The target was UPF0102 protein C4562_06755 from an Actinomycetota bacterium, possibly one domain of it: MINKELGKQGEAMACLLLKRQGFSILCRNYANRIGEIDVIAKKGNTLVFCEVKTRNNTNYGQPFEAVSSHKQKTINRLALMFLQRHPELLDYEIRFDVVSILFNGKKHNIFHIENAF

The starting binder was a 126-residue nanobody: QVQLVESGGGLVQAGGSLRLSCAVSGRTEDVYAIGWFRQAPGKEREFVAGILVIRGSTYVADSAKGRFTISRDNAKNSVYLQMDSLKPEDTALYYCAARVRLSGKKITDEEDYDYWGQGTQVTVSS

Structure prediction before any mutation:
Amino acid sequence: MINKELGKQGEAMACLLLKRQGFSILCRNYANRIGEIDVIAKKGNTLVFCEVKTRNNTNYGQPFEAVSSHKQKTINRLALMFLQRHPELLDYEIRFDVVSILFNGKKHNIFHIENAF
Amino acid sequence: QVQLVESGGGLVQAGGSLRLSCAVSGRTEDVYAIGWFRQAPGKEREFVAGILVIRGSTYVADSAKGRFTISRDNAKNSVYLQMDSLKPEDTALYYCAARVRLSGKKITDEEDYDYWGQGTQVTVSS
């Protein structure tokens, strides 16, 4: 239960982070039967597909897990499906980012990894 | 999980024409771009031509502009390189390659291609 609420809060925080960096949010929770991309955003000629990861403070001091090879392939396939429906974006530079958010009570730390995979 | 098989290479006189074929199989729905590269003996492999599968946009290296044309047949899952006005300096082993990753810089960058064929030899005699 708490993990689902943390995930929604984390996605909202990731969108805010991206907006502060000058990105426009194109889509949140782009999903179909094969999977989901948490955030899709653009800035200038760059299109970002962003995975958002959240953790409680019980994982403090441990490294965030990398996005698995299987998840990377799923995200890449979903991004291709998105581009097929938005041909005006095909000339953009594509980037896959990870935003990791560690919650510690009412505090949080955000780690944004550009070109994560 | 993408396989590529080139064909159509051979010996041709300068000024002649040749059409290379690249048969693409496996998870073809994952392919973002197909590129042709070539490597002459003692030289680095270089980009020749490429096509973005989704859009059909094509790119041709300066050395081949006006002489080579890349095209696609979706029904056969094949990509073709039509080579006209061939010169002896076009002699090389020609590779077809598939790019499934969307991240990267340019269609011309060979390091962004994930799957490669075995190559087909083109020899242009004087």

The site comprised a helical stretch of the target from Asn76 to Leu90, loop residue Asp91, and a strand from Tyr92 to Phe96. The binder met it with all three complementarity-determining regions (CDRs). Numbering is sequential along each chain and follows no antibody scheme. All structures and binding effects described here were computed, not measured.

The first variant was D30N/L102Y. Binder Asp30 in CDR1 had formed a salt bridge with target Arg77, while Leu102 in CDR3 had made a backbone hydrogen bond to Asn76 and nestled among Ala79, Leu80, Leu83, Ile94 and Phe96. The predicted effect was strongly negative, and the starting design remained the incumbent, the best so far. No reliable pose emerged. Loss of the charge pair, crowding by the tyrosine ring, or both could have been responsible.

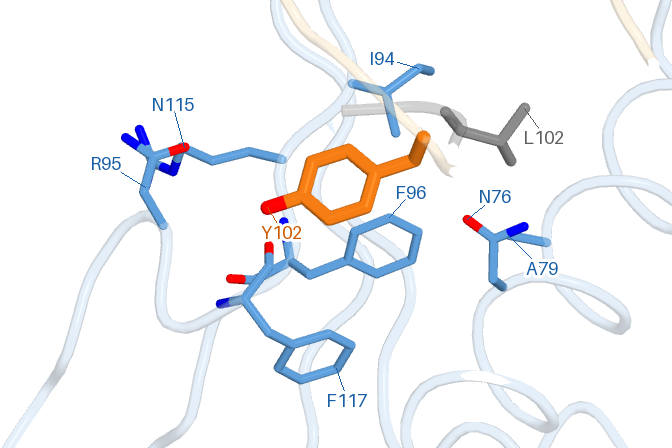
L102Y, overlaid on the earlier pose near target Asn76, Ala79, Ile94 and Phe96, with the old side chain gray, the new one orange and target residues blue. Only one of the repeated predictions is pictured each time, with dashes for its possible hydrogen bonds; the text follows the consensus of the predictions, so the two can differ.

R101I/L102I changed the same leucine and its CDR3 neighbor Arg101, which had only grazed target Asn76. This variant underperformed in silico and was dropped. Its placement was also uncertain, so contacts could not explain the result, although isoleucine may have fitted the hydrophobic patch less well.

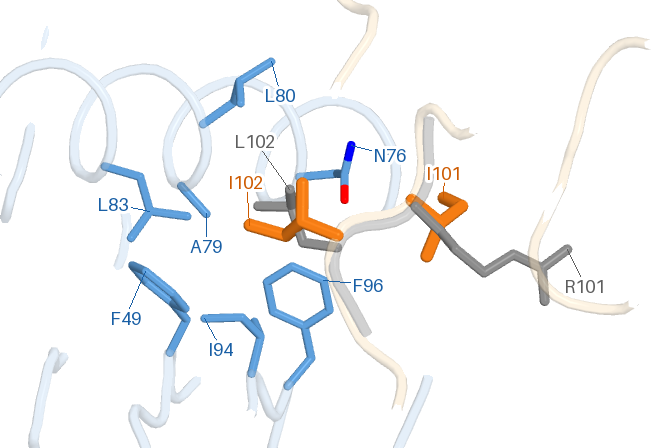
R101I/L102I beside target Asn76, Leu80, Leu83, Ile94 and Phe96.

In R55K/L102V/D109R, Leu102 was shortened. Arg55 in CDR2 had rested against target Leu90 and paired with Asp91, and Asp109 in CDR3 had made no stable contact. Predicted binding was improved, and the variant became the incumbent. Lys55 kept both interactions, and Arg109 stayed clear of the target. Val102 retained the Asn76 bond and touched Leu80, Leu83 and Phe96, giving up Ala79 and Ile94. Binder Tyr32 now reached Leu90, and Gly104 formed a backbone-to-backbone hydrogen bond with Ile94. The smaller valine may have let CDR3 settle against the strand, but no edit was isolated.

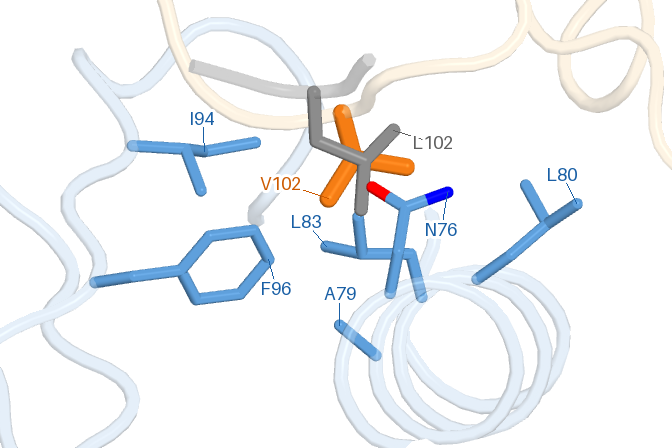
L102V among target Asn76, Ala79, Leu80, Leu83, Ile94 and Phe96.

L52R/K106T replaced binder Leu52 in CDR2, which had brushed target Leu90, and Lys106 in CDR3, which had no lasting contact. It came out ahead in the prediction, and both edits were carried forward. Arg52 lay against Leu90, hydrogen-bonded to its backbone and formed a salt bridge with Asp91, while binder Ile54 added a contact with Leu83. Thr106 remained off the interface. Arginine was the likelier contributor, since its long stem and charged tip suited a leucine next to an aspartate.

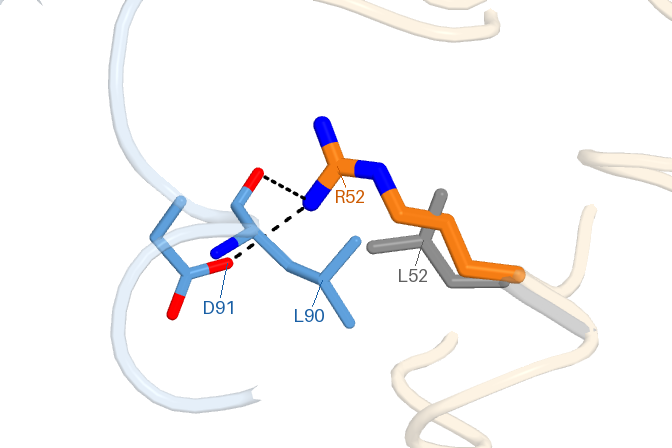
L52R next to target Leu90 and Asp91.

Next came R52Y/G104Y, at the binder positions that engaged target Leu90 and Asp91 and the Ile94 backbone. The variant was predicted to bind much worse and was discarded. Tyr52 held no stable contact, and Tyr104 only skimmed Ile94. Val102 gained Ile94, but the Tyr32 contact with Leu90 and the Ile54 contact with Leu83 disappeared. Losing polar anchors in two loops at once was a plausible cause.

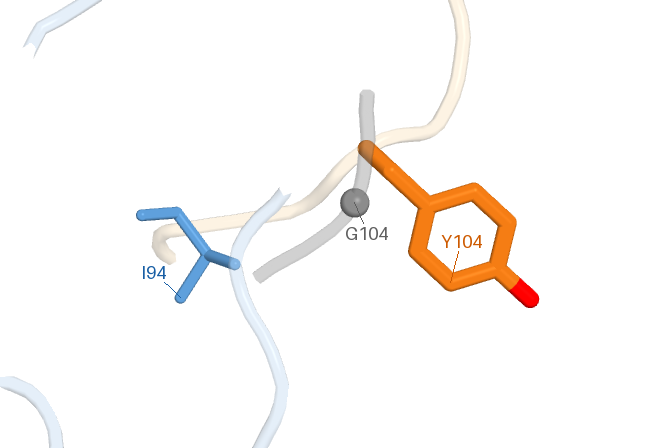
G104Y near target Ile94.

S103A/K105R/T108S altered three CDR3 residues. Ser103 had touched target Phe96, Lys105 had leaned on Glu93, and Thr108 had no consistent partner. Predicted binding was essentially unchanged, so the incumbent stood. Ala103 still met Phe96, Ser108 stayed unengaged, and Arg105 added a salt bridge to Glu93. That bridge brought no evident net benefit, perhaps because exposed charges are already well satisfied by water.

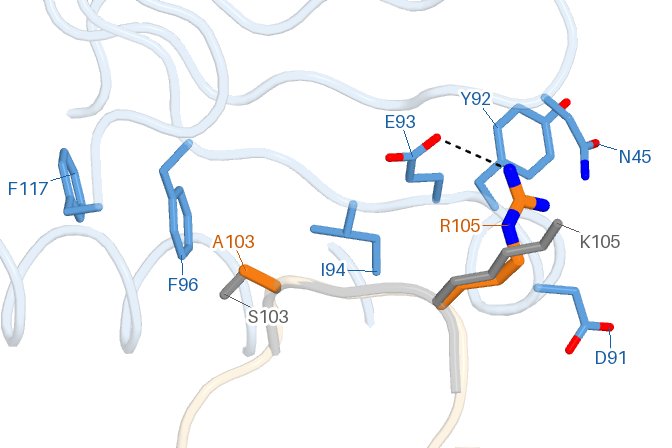
S103A and K105R along target Glu93, Ile94 and Phe96.

V53T/S103A combined the same edit opposite target Phe96 with one at CDR2 Val53, which had no persistent contact. It outperformed the incumbent in silico and replaced it. Ala103 preserved the Phe96 contact, Thr53 remained unengaged, and binder Lys55 gained Pro87. Alanine may suit an aromatic neighbor better than serine does, and threonine may have adjusted CDR2 indirectly. Because S103A had also appeared in the preceding neutral variant, the source of the gain was unclear.

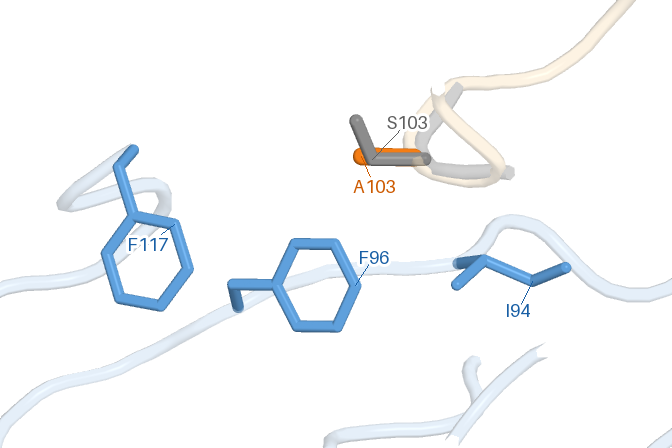
S103A near target Ile94, Phe96 and Phe117.

G104R/K105H changed the binder glycine bonded to target Ile94 and the lysine lying against Glu93. Predicted binding was sharply reduced, and neither edit was kept. His105 still touched Glu93, but Arg104 lost the backbone bond and made only glancing contact with Ile94. Glycine can adopt backbone angles unfavorable to other residues, which may have mattered for this close approach.

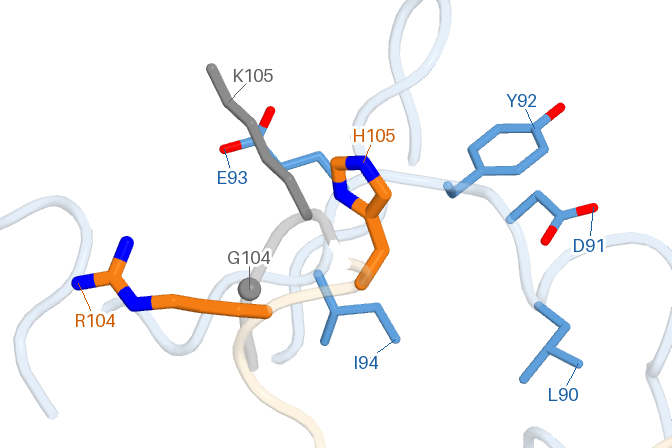
G104R/K105H beside the target segment from Leu90 to Ile94.

V31E/I54Y/G104L spanned all three CDRs. Binder Val31 had lightly touched target Leu80, Ile54 had sat among Leu80, Leu83, Gln84 and Leu90, and Gly104 had bonded to Ile94. The variant came out far behind in the prediction and was set aside. It could not be placed reliably. A charge beside Leu80, a ring against the helix and a side chain at position 104 were all possible liabilities.

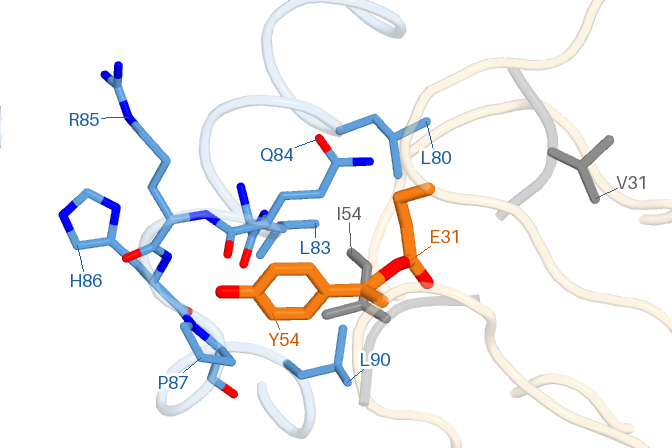
I54Y and V31E, overlaid on the earlier pose near target Leu80, Leu83, Gln84 and Leu90.

Y32W/G104S enlarged CDR1 Tyr32, which in the incumbent rested on target Leu80, and replaced the glycine bonded to Ile94. The predicted effect was strongly negative, leaving the incumbent in place. Trp32 kept Leu80, but Ser104 had no stable contact. Val102 exchanged Leu83 for Ile94, Ala103 lost Phe96, and Arg52 no longer nestled against Leu90. Either the larger ring or the serine could have unseated the loops.

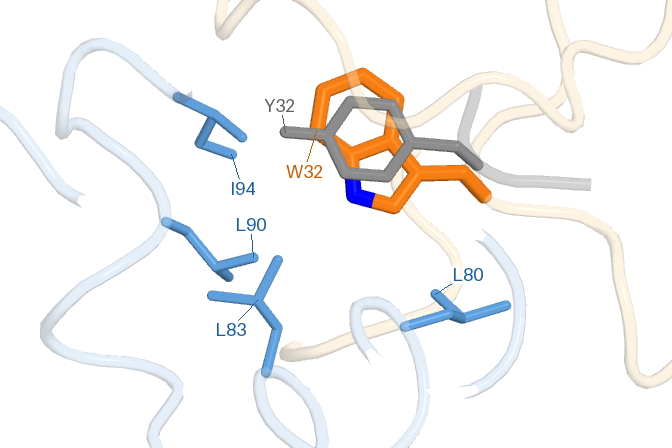
Y32W near target Leu80, Leu83, Leu90 and Ile94.

In R52I/G104N, the binder arginine engaging target Leu90 and Asp91 was changed along with the glycine facing Ile94. The variant underperformed by a wide margin in silico and was rejected. Asn104 retained the backbone bond, showing that it did not strictly require glycine, whereas Ile52 made no lasting contact. Lys55 bridged to Asp91 but left Pro87, and Tyr32 lost Leu80. The missing arginine interactions offered the more visible explanation.

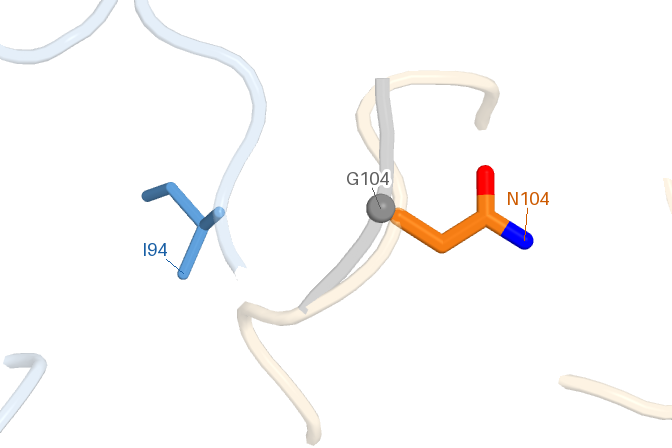
G104N next to target Ile94.

R27L/R52I paired the same edit opposite target Leu90 and Asp91 with one at CDR1 Arg27, which had sat near the like-charged target Arg77. It was predicted to bind far worse and was not retained. Neither new residue engaged the target. Since Gly104 was intact and R27L removed a potential repulsion, the result pointed to the loss of Arg52, though it did not isolate it.

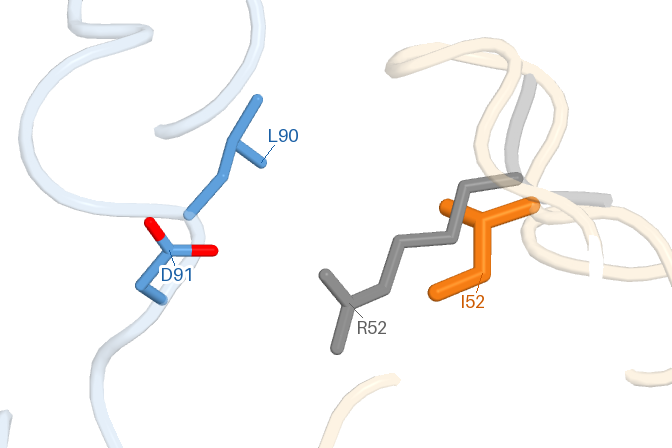
R52I beside target Leu90 and Asp91.

R27N/Y59S/G104D replaced binder Arg27 near target Arg77, CDR2 Tyr59, which had hydrogen-bonded to Asp91, and Gly104 opposite Ile94. Predicted binding was greatly reduced, and the incumbent held. None of the new residues made a stable contact. Lys55 bonded to the Pro87 backbone, Lys105 shifted from Glu93 to Asp91, and Val102 lost Leu83. The two forfeited hydrogen bonds probably outweighed any relief of repulsion.

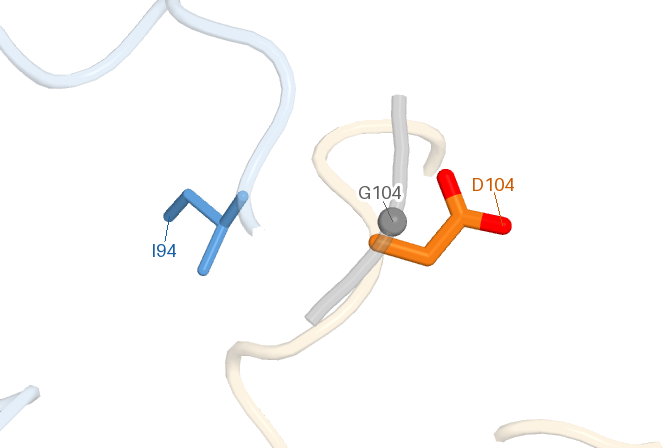
G104D near target Ile94.

D30W/G104L changed binder Asp30, which had both leaned on and paired with target Arg77, and the glycine bonded to Ile94. This variant fell far behind in the prediction and was dropped. Trp30 touched Arg77 without a salt bridge, and Leu104 merely grazed Ile94. A new bond from Lys55 to the Pro87 backbone apparently could not offset those losses.

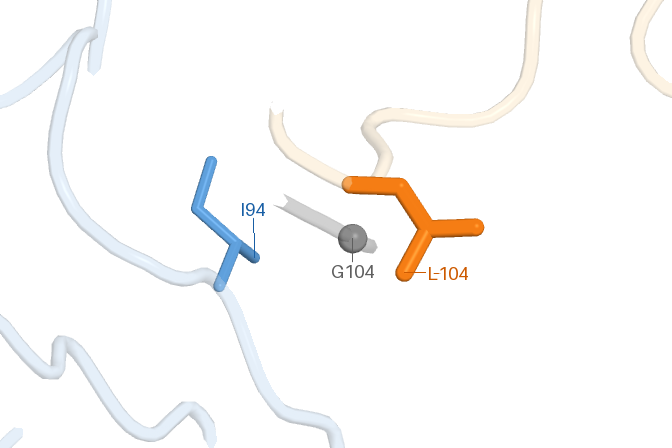
G104L beside target Ile94.

D30Y/I54F put aromatic rings in place of the binder aspartate paired with target Arg77 and the isoleucine facing Leu80, Leu83, Gln84 and Leu90. The predicted effect was heavily negative, and both edits were discarded. Phe54 kept the same neighbors, Tyr30 lay against Arg77, and Val102 gained Ile94. The salt bridge was the clearest loss, although the phenylalanine may also have fitted poorly.

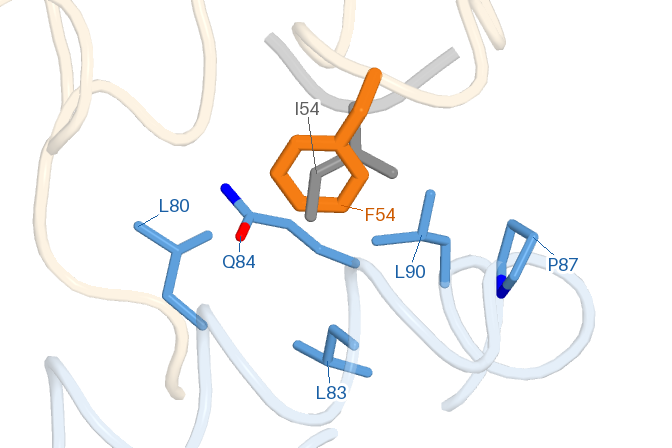
I54F among target Leu80, Leu83, Gln84, Pro87 and Leu90.

D30F/Y32I altered two CDR1 residues, the partner of target Arg77 and the tyrosine resting on Leu80. It underperformed severely in silico and was not adopted. Both new side chains touched the same partners, but the Arg77 salt bridge was gone. Lys55 bridged to Asp91, and Val102 traded Leu83 for Ile94. As with the other Asp30 replacements, the missing negative charge was a likely factor, with Y32I possibly contributing.

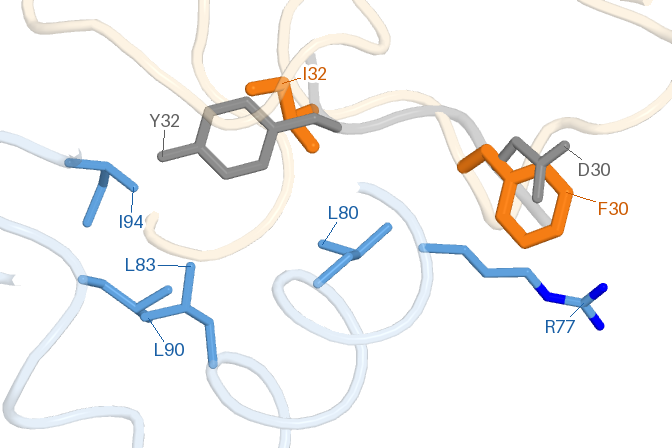
D30F/Y32I near target Arg77, Leu80, Leu83 and Leu90.

The best design carried L52R/V53T/R55K/L102V/S103A/K106T/D109R. It had a confidently modelled interface and was predicted to bind far better than the starting nanobody. Its sequence was: QVQLVESGGGLVQAGGSLRLSCAVSGRTEDVYAIGWFRQAPGKEREFVAGIRTIKGSTYVADSAKGRFTISRDNAKNSVYLQMDSLKPEDTALYYCAARVRVAGKTITREEDYDYWGQGTQVTVSS

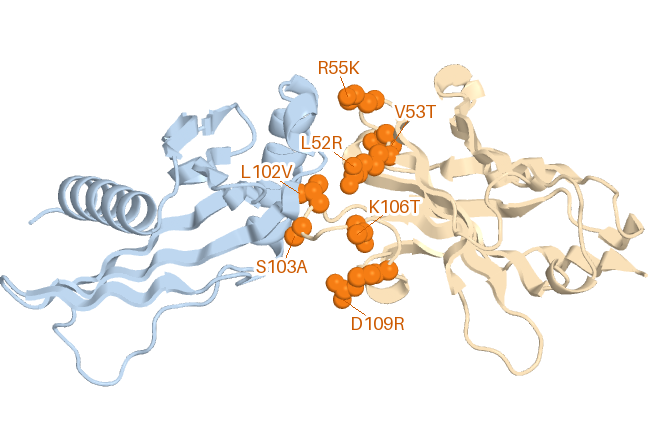
The final complex, with the target pale blue, the binder pale orange and side chains differing from the start shown as orange spheres.

Overall, the predictions favored compact hydrophobic side chains on the target's leucine-rich surface, bordered by specific polar partners. Binder Ile54 and Val102 covered Leu80 and Leu83, with Tyr32 also on Leu80, Ala103 against Phe96 and Lys55 against Pro87 and Leu90. Target Arg77 appeared to need an acidic partner at position 30, while Asp91 was served by Arg52 and the Tyr59 hydroxyl. CDR3 was held by backbone hydrogen bonds from Val100 and Val102 to Asn76 and from Gly104 to Ile94.

The predictions argued against neutralizing Asp30, replacing Arg52 with an uncharged residue, placing aromatic rings at 54 or 102, and adding any tested side chain at 104. Every variant combined edits, so these preferences remained inferences, best supported at binder positions 30, 52 and 104, where the pattern recurred with different accompanying edits.